# Side-chain replacements in a minibinder against ribose 5-phosphate isomerase B

The target is ribose 5-phosphate isomerase B.

Target sequence: MKIAIGSDHAGFDMKEYLRDLLKSEGYVVEDVGTHYPTPADYPDYAEKVGQLVGSGGADFGILICGTGLGMSIAANKIKNVRAALCLSEKYAELARRHNNANVLCLAGRFLNGENSAKILKKFLATPFDGENKNGERHRRRVEKISSLESR

Starting binder sequence: SEQERKARKFVKLLYKFLKEGAPGGDYEILRELFREFLRAKDKFQLHKAIPRAFYELGISEEDMAKVAKELFKVKDFEAIMKELRKLLRELEEF

A model of the two together, with the target as the first chain:
């Protein structure tokens, strides 16, 4: 499983922590930056991660800025990306189960590092319910989201 | 215990690289760094402090990666803190 990860300066420390955690657990991780804790424009990294995930070059993406909101907004402009800002493990679970989210956005200023790790692990471990017998409504709704991109 | 053994291995590796990087084996610099590490309340804060120390001492990214790998083998954060406190007590004797 290949994971793309990126952050601005406000998410830098969390990105470094989560990258090293994922590598320690055997994931293939592509870190697109930022590579220094100096000011950086979050849309640049949302684009890099979003292009990798949207093209199939990575299975999942992780994007971190101060609130996670800007990363979510920017990433959702990229075709085939379904980015979800998750403030808890329950958000991560439902974003996966119901929305087939493929990019996790995290709040670098408002989550502690250990909680961010729990959210990330829940996100990666949770399958989409649209593959299940009782998940047809979720698949239909995700398809409607995708159709918005061709309008 | 296994967690104590892993914590000791991590702390020994961390110390080895910091001592090799410290100018002239300056023990006061080492004491100050380990006092800072003991201020960490979880692995995230500890992971944040270590690269800053390594960067200031010119220690390679490869050596930082080795230390991070050993850190993530330890699940019991308090075991790490116990080993760090033991090391600082020894350093204070110099």
């Amino acid at each position: 499983m290949k994971i793309a990860i990126g952050s601005d300066h406000a998410g830098f420390d969390m990105k470094e922590y989560l990258r090293d955690l994922l590598k320690s657990e055997g994931y293939v991780v592509e870190d697109v930056g930022t590579h220094y804790p100096t000011p950086a424009d979050y849309p640049d990294y949302a684009e890099k991660v979003g292009q990798l995930v949207g093209s199939g070059g990575a299975d999942f993406g992780i994007l971190i800025c101060g609130t996670g909101l800007g990363m979510s907004i920017a990433a959702n402009k990229i075709k085939n990306v379904r980015a979800a800002l998750c403030l808890s493990e329950k958000y991560a679970e439902l974003a996966r189960r119901h929305n087939n989210a493929n990019v996790l956005c995290l709040a670098g200023r408002f989550l502690n590092g250990e909680n961010s790790a729990k959210i990330l692990k829940k996100f990666l471990a949770t399958p989409f319910d649209g593959e299940n017998k009782n998940g047809e409504r979720h698949r239909r709704r995700v398809e409607k989201i995708s159709s918005l991109e061709s309008r | 215990s296994e967690q104590e053994r892993k914590a000791r291995k991590f702390v020994k590796l961390l110390y080895k690289f910091l001592k090799e990087g410290a100018p002239g084996g300056d023990y006061e610099i080492l004491r100050e760094l380990f006092r800072e590490f003991l201020r960490a309340k979880d692995k995230f804060q500890l992971h944040k402090a270590i690269p800053r120390a390594f960067y200031e001492l010119g220690i390679s990214e490869e050596d930082m990666a080795k230390v991070a790998k050993e850190l993530f083998k330890v699940k019991d954060f308090e075991a790490i803190m116990k080993e760090l406190r033991k090391l600082l007590r020894e350093l204070e004797e110099f």

All structures and effects on binding described here are computed, not measured.

## Trial 1: K48L and F72H

Introducing K48L and F72H into the starting design, the initial baseline, is expected to reduce affinity. In the baseline, K48 on helix 3 forms a salt bridge with target D13, while F72 on helix 4 rests against target Y17, D20, L21 and S24. Leucine cannot pair with a charge, and histidine is more polar than phenylalanine. Either could matter, but the variant cannot be placed reliably on the target.

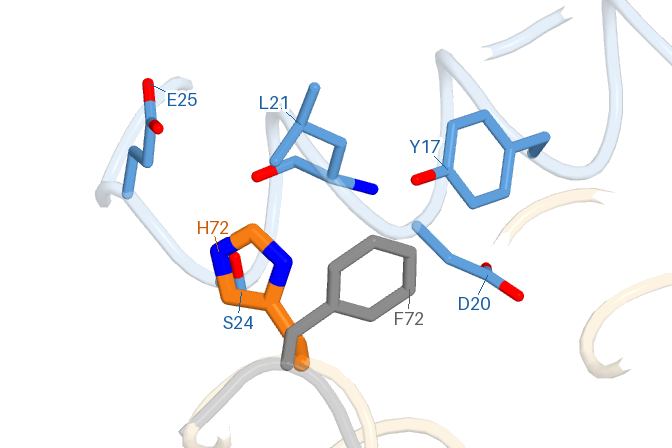
F72H superimposed on the baseline pose near target Y17, D20, L21, S24 and E25, with the old side chain gray, the new one orange and target residues blue. In every panel, a dashed line is a polar contact in that particular model; the text counts only contacts that most of the models share.

## Trial 2: I29L

The replacement I29L leaves predicted affinity essentially unchanged and is not kept. I29, on helix 2, has no persistent contact with the target, and leucine preserves its size and hydrophobicity. A neutral result fits this chemistry, although the variant's binding mode is uncertain.

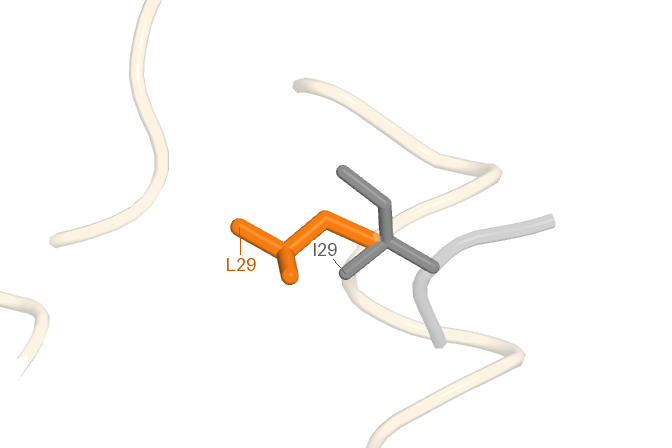
I29L, with no target residue near enough to be drawn.

## Trial 3: D42K and F44I

With D42K and F44I, the design is a poorer predicted binder. The binder's loop residue D42 lies against target E114, and F44 on helix 3 nestles among target D13, M14, Y17 and G113. Lysine would seem to suit a neighboring glutamate, so suspicion falls on the loss of the broad aromatic ring. The trial does not separate the replacements, however, and yields no dependable pose.

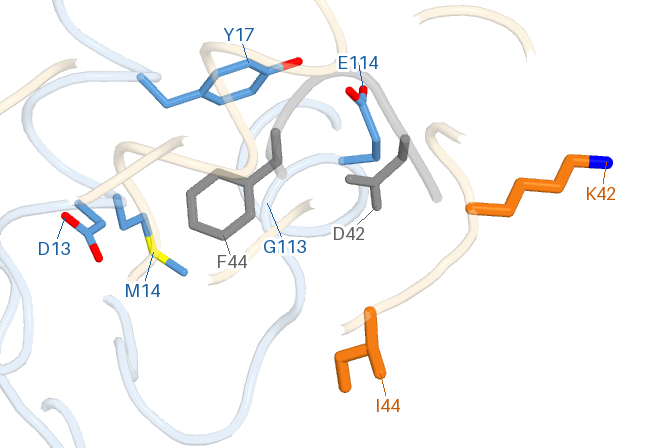
F44I and D42K overlaid on the baseline pose, with target D13, M14, Y17, G113 and E114.

## Trial 4: H47I and K48H

The helix 3 pair H47I and K48H is inferior by the score. Binder H47 leans on target E16 and Y17 and hydrogen-bonds to target D20. An isoleucine side chain cannot make that bond, and a mostly neutral histidine is a weak substitute for lysine opposite target D13. Lost polar pairing is a plausible cause, though the new contacts remain unresolved.

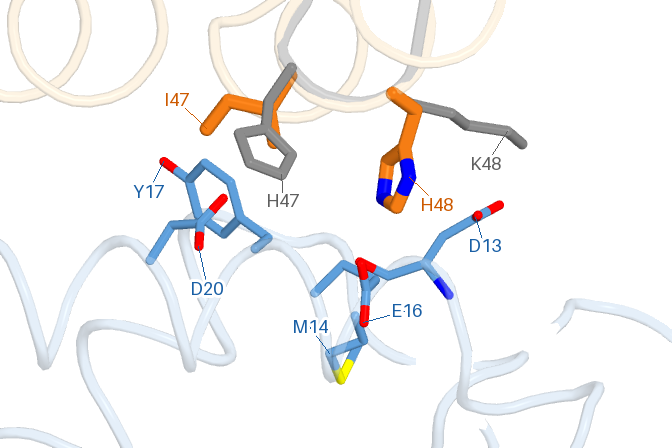
H47I and K48H overlaid on the baseline pose, with target D13, M14, E16, Y17 and D20.

## Trial 5: K48A and E78K

Combining K48A with E78K has little effect on predicted affinity, and the baseline stands. Alanine cannot form the salt bridge to target D13, while E78 on helix 5 has no lasting target contact to lose. The bridge may therefore be dispensable, but the variant's placement is uncertain and compensation by E78K cannot be excluded.

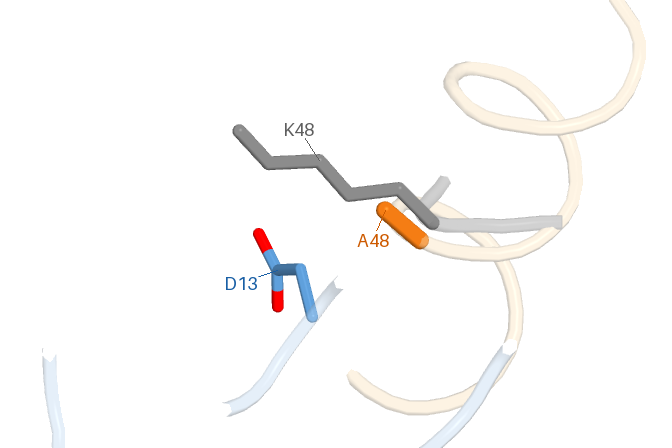
K48A beside target D13.

## Trial 6: F44N and K48S

Together, F44N and K48S are expected to reduce affinity. Small polar side chains replace both the ring that covers target M14 and Y17 and the lysine that reaches target D13. No trustworthy complex emerges, but since shortening K48 is tolerated in trial 5, the loss of F44 is the likelier cause.

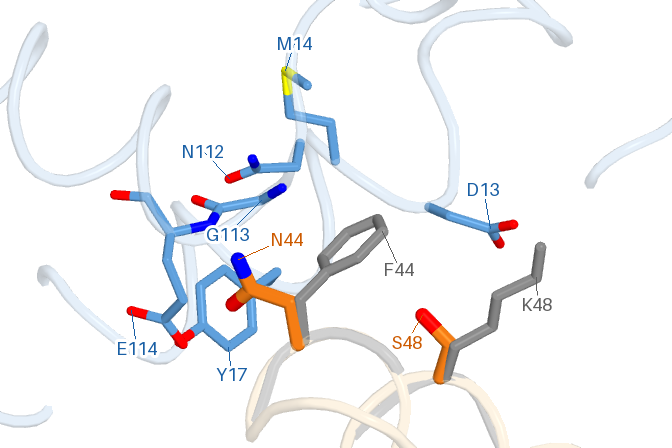
F44N and K48S superimposed on the baseline pose, with target D13, M14, Y17, N112, G113 and E114.

## Trial 7: F44L and K48L

A variant carrying F44L and K48L is a poorer predicted binder, so the starting design remains the baseline. Leucine keeps position 44 hydrophobic but removes the charge facing target D13 from position 48, and the resulting pose is uncertain. Isoleucine, asparagine and leucine at 44 all accompany a decline, suggesting that the patch around target M14 and Y17 prefers a flat ring, although none is tested alone.

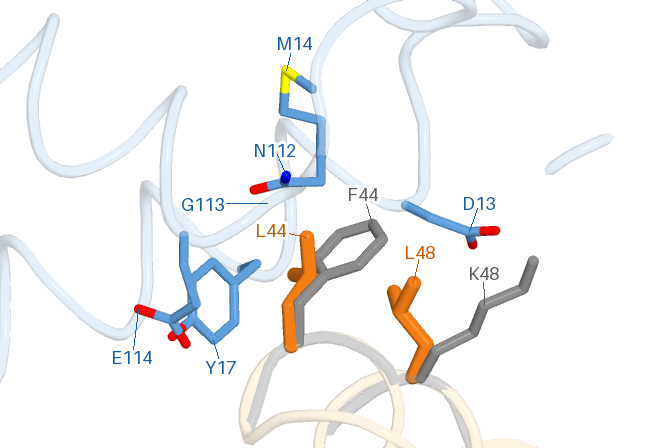
F44L and K48L superimposed on the baseline pose, with target D13, M14, Y17, N112, G113 and E114.

## Trial 8: E56P and E61K

The replacements E56P and E61K are expected to enhance affinity, and both enter the baseline. Neither position 56 on helix 3 nor position 61 on helix 4 touches the target consistently, before or after, so contacts do not explain the gain. Removing two carboxylates might ease the approach to a target surface bearing D13, E16 and D20.

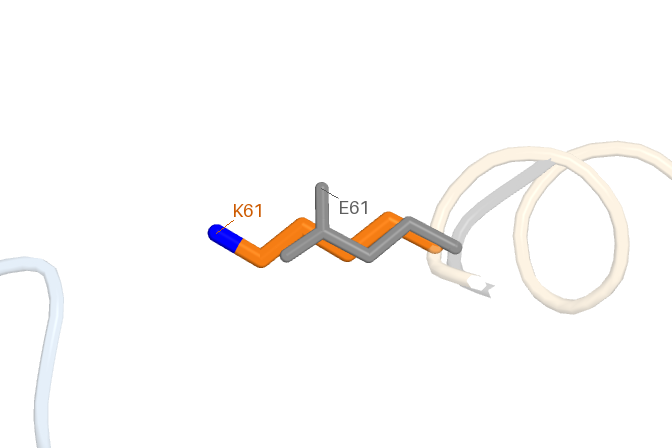
E61K, with no target residue within drawing distance.

## Trial 9: P51T

On its own, P51T gives a far better predicted binder and is carried forward. Neither proline nor threonine at this helix 3 position engages the target steadily, but contacts appear elsewhere. Binder Y55 now hydrogen-bonds to target E16, and binder K61 forms a salt bridge with the same glutamate, while also approaching the like charge of target K15. Proline lacks the amide hydrogen that a regular helix uses, so its removal may let helix 3 adjust and present these side chains more favorably.

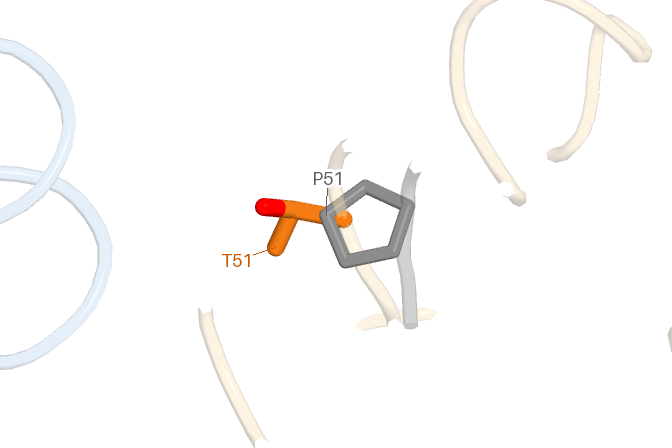
P51T, with no target residue close enough to appear.

## Trial 10: Y27V and E62D

Adding Y27V and E62D makes the design superior by the score, and it becomes the baseline. Position 27 on helix 2 and position 62 on helix 4 lack stable target contacts in both designs. Each side chain becomes smaller, which could affect the binder's own fold, but the contacts offer no explanation.

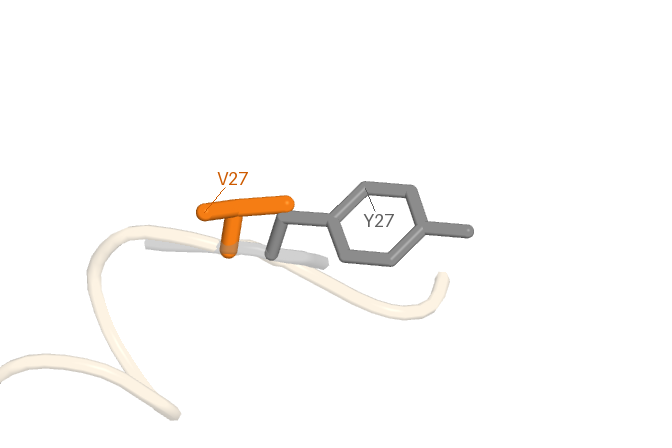
Y27V, with no target residue near enough to show.

## Trial 11: F94M

Predicted affinity is about the same after F94M, which is not retained. The binder's terminal residue sits in a loop and has no regular target partner in either form. Binder K69 gains a contact with target S24, apparently to little effect.

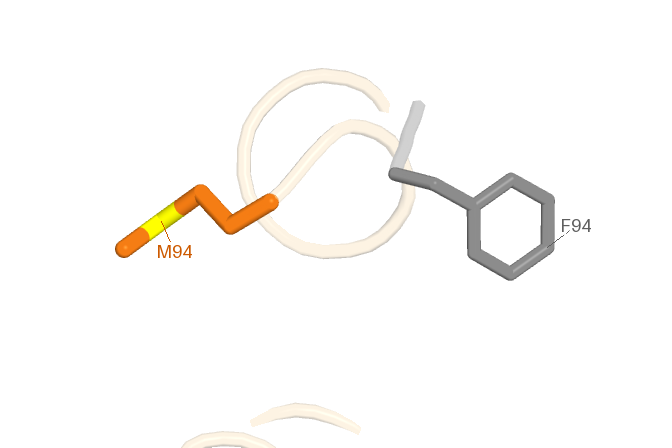
F94M, with no target residue in drawing range.

## Trial 12: K61N and A68L

On helix 4, K61N and A68L are expected to reduce affinity greatly, and the baseline is kept. Binder K61, although near target K15 and R19, pairs with target E16 and hydrogen-bonds to the backbone of target H35. The shorter, neutral asparagine keeps none of these contacts, and binder Y55 also loses its packing against target F12 and its hydrogen bond to target E16. Because L68 still touches target D20 as alanine does, disruption around E16 is the more evident explanation, though the bulk of leucine could contribute.

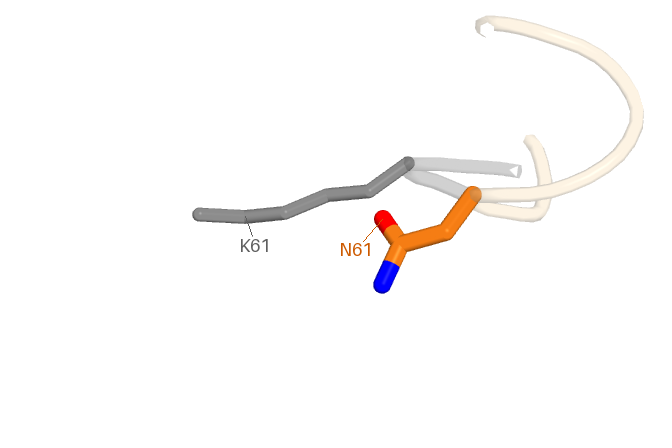
K61N, with the baseline binder overlaid on the variant's pose and no target residue close enough to be drawn.

## Trial 13: A68P and F72N

The design bearing A68P and F72N is far inferior by the score and is set aside. P68 still meets target D20, but N72 retains only target L21 and S24, giving up Y17 and D20. Binder K61 also loses its salt bridge to target E16, and new contacts from binder D42 to target E114 and binder R52 to target P37 evidently do not compensate. Proline may distort helix 4, while asparagine offers less packing surface than phenylalanine. The latter reading agrees with trial 1, though neither trial isolates position 72.

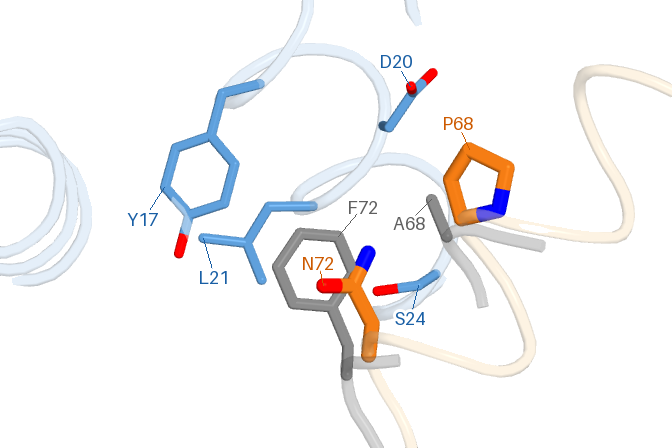
F72N and A68P with target Y17, D20, L21 and S24.

## Trial 14: K12E and M64L

Pairing K12E with M64L yields a comparable predicted binder, and neither replacement is adopted. Binder position 12, on helix 1, makes no sustained target contact with either charge. On helix 4, M64 only grazes target D20, and leucine brushes target E16, R19 and D20. Binder K69 gains contact with target S24 while binder K61 loses its hydrogen bond to target H35, changes that may roughly cancel.

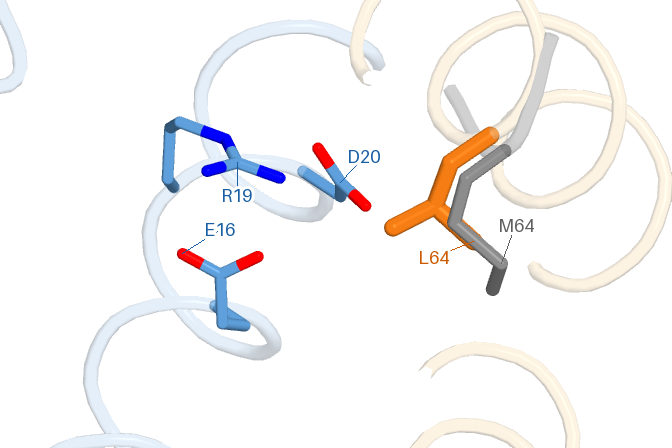
M64L with target E16, R19 and D20.

## Trial 15: Y55N and M64H

With Y55N and M64H, the design is a much poorer predicted binder. Y55 on helix 3 lays its ring against target F12 and E16 and hydrogen-bonds to the latter, whereas asparagine holds neither partner, probably for lack of reach. H64 loses methionine's marginal contact with target D20. The salt bridge from binder K61 to target E16 disappears too, although binder D42 gains packing against target E114. Since position 64 tolerates leucine in trial 14, Y55N is the stronger suspect, but histidine may carry its own cost.

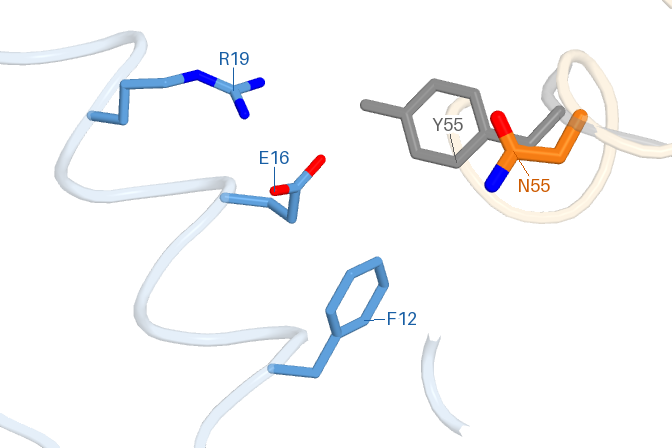
Y55N with target F12, E16 and R19.

## The design carrying Y27V, P51T, E56P, E61K and E62D

The best design overall is the baseline established in trial 10. It is a far better predicted binder than the starting design, and its interface is modelled with confidence.

Final binder sequence: SEQERKARKFVKLLYKFLKEGAPGGDVEILRELFREFLRAKDKFQLHKAITRAFYPLGISKDDMAKVAKELFKVKDFEAIMKELRKLLRELEEF

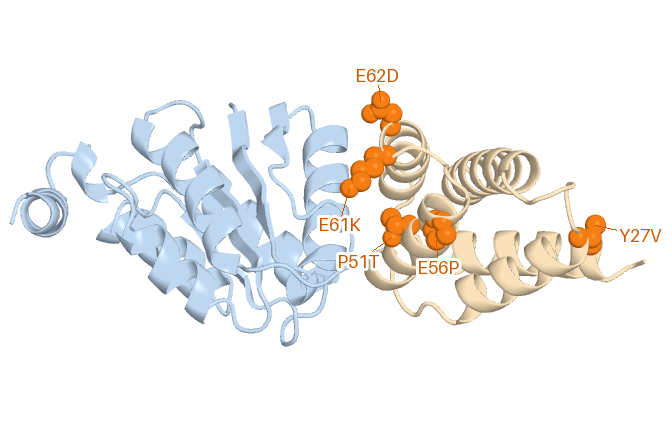
The whole final complex, with the target pale blue, the binder pale orange and the side chains that differ from the start as orange spheres.

## What the target wants from a binder

The predictions favor aromatic side chains on either side of target Y17: binder F44 against target D13, M14 and G113, and binder F72 against target D20, L21 and S24. Between them, binder H47 combines ring packing with a hydrogen bond to target D20, which the small binder A68 also touches.

The target's acidic residues appear to suit positive charges and hydrogen-bond donors with long reach. Binder Y55 and K61 converge on target E16, and every large decline coincides with loss of the K61 salt bridge. Binder K48 and R52 pair with target D13, although K48 seems dispensable in the starting design. Threonine in place of proline at binder position 51 is the only gain traceable to a single replacement, and it probably acts indirectly.

The predictions disfavor designs with smaller or more polar residues at binder positions 44 and 72, isoleucine at 47, asparagine at 55 or 61, and leucine or proline at 68. Each of these is tested alongside another replacement, so the individual preferences remain inferences.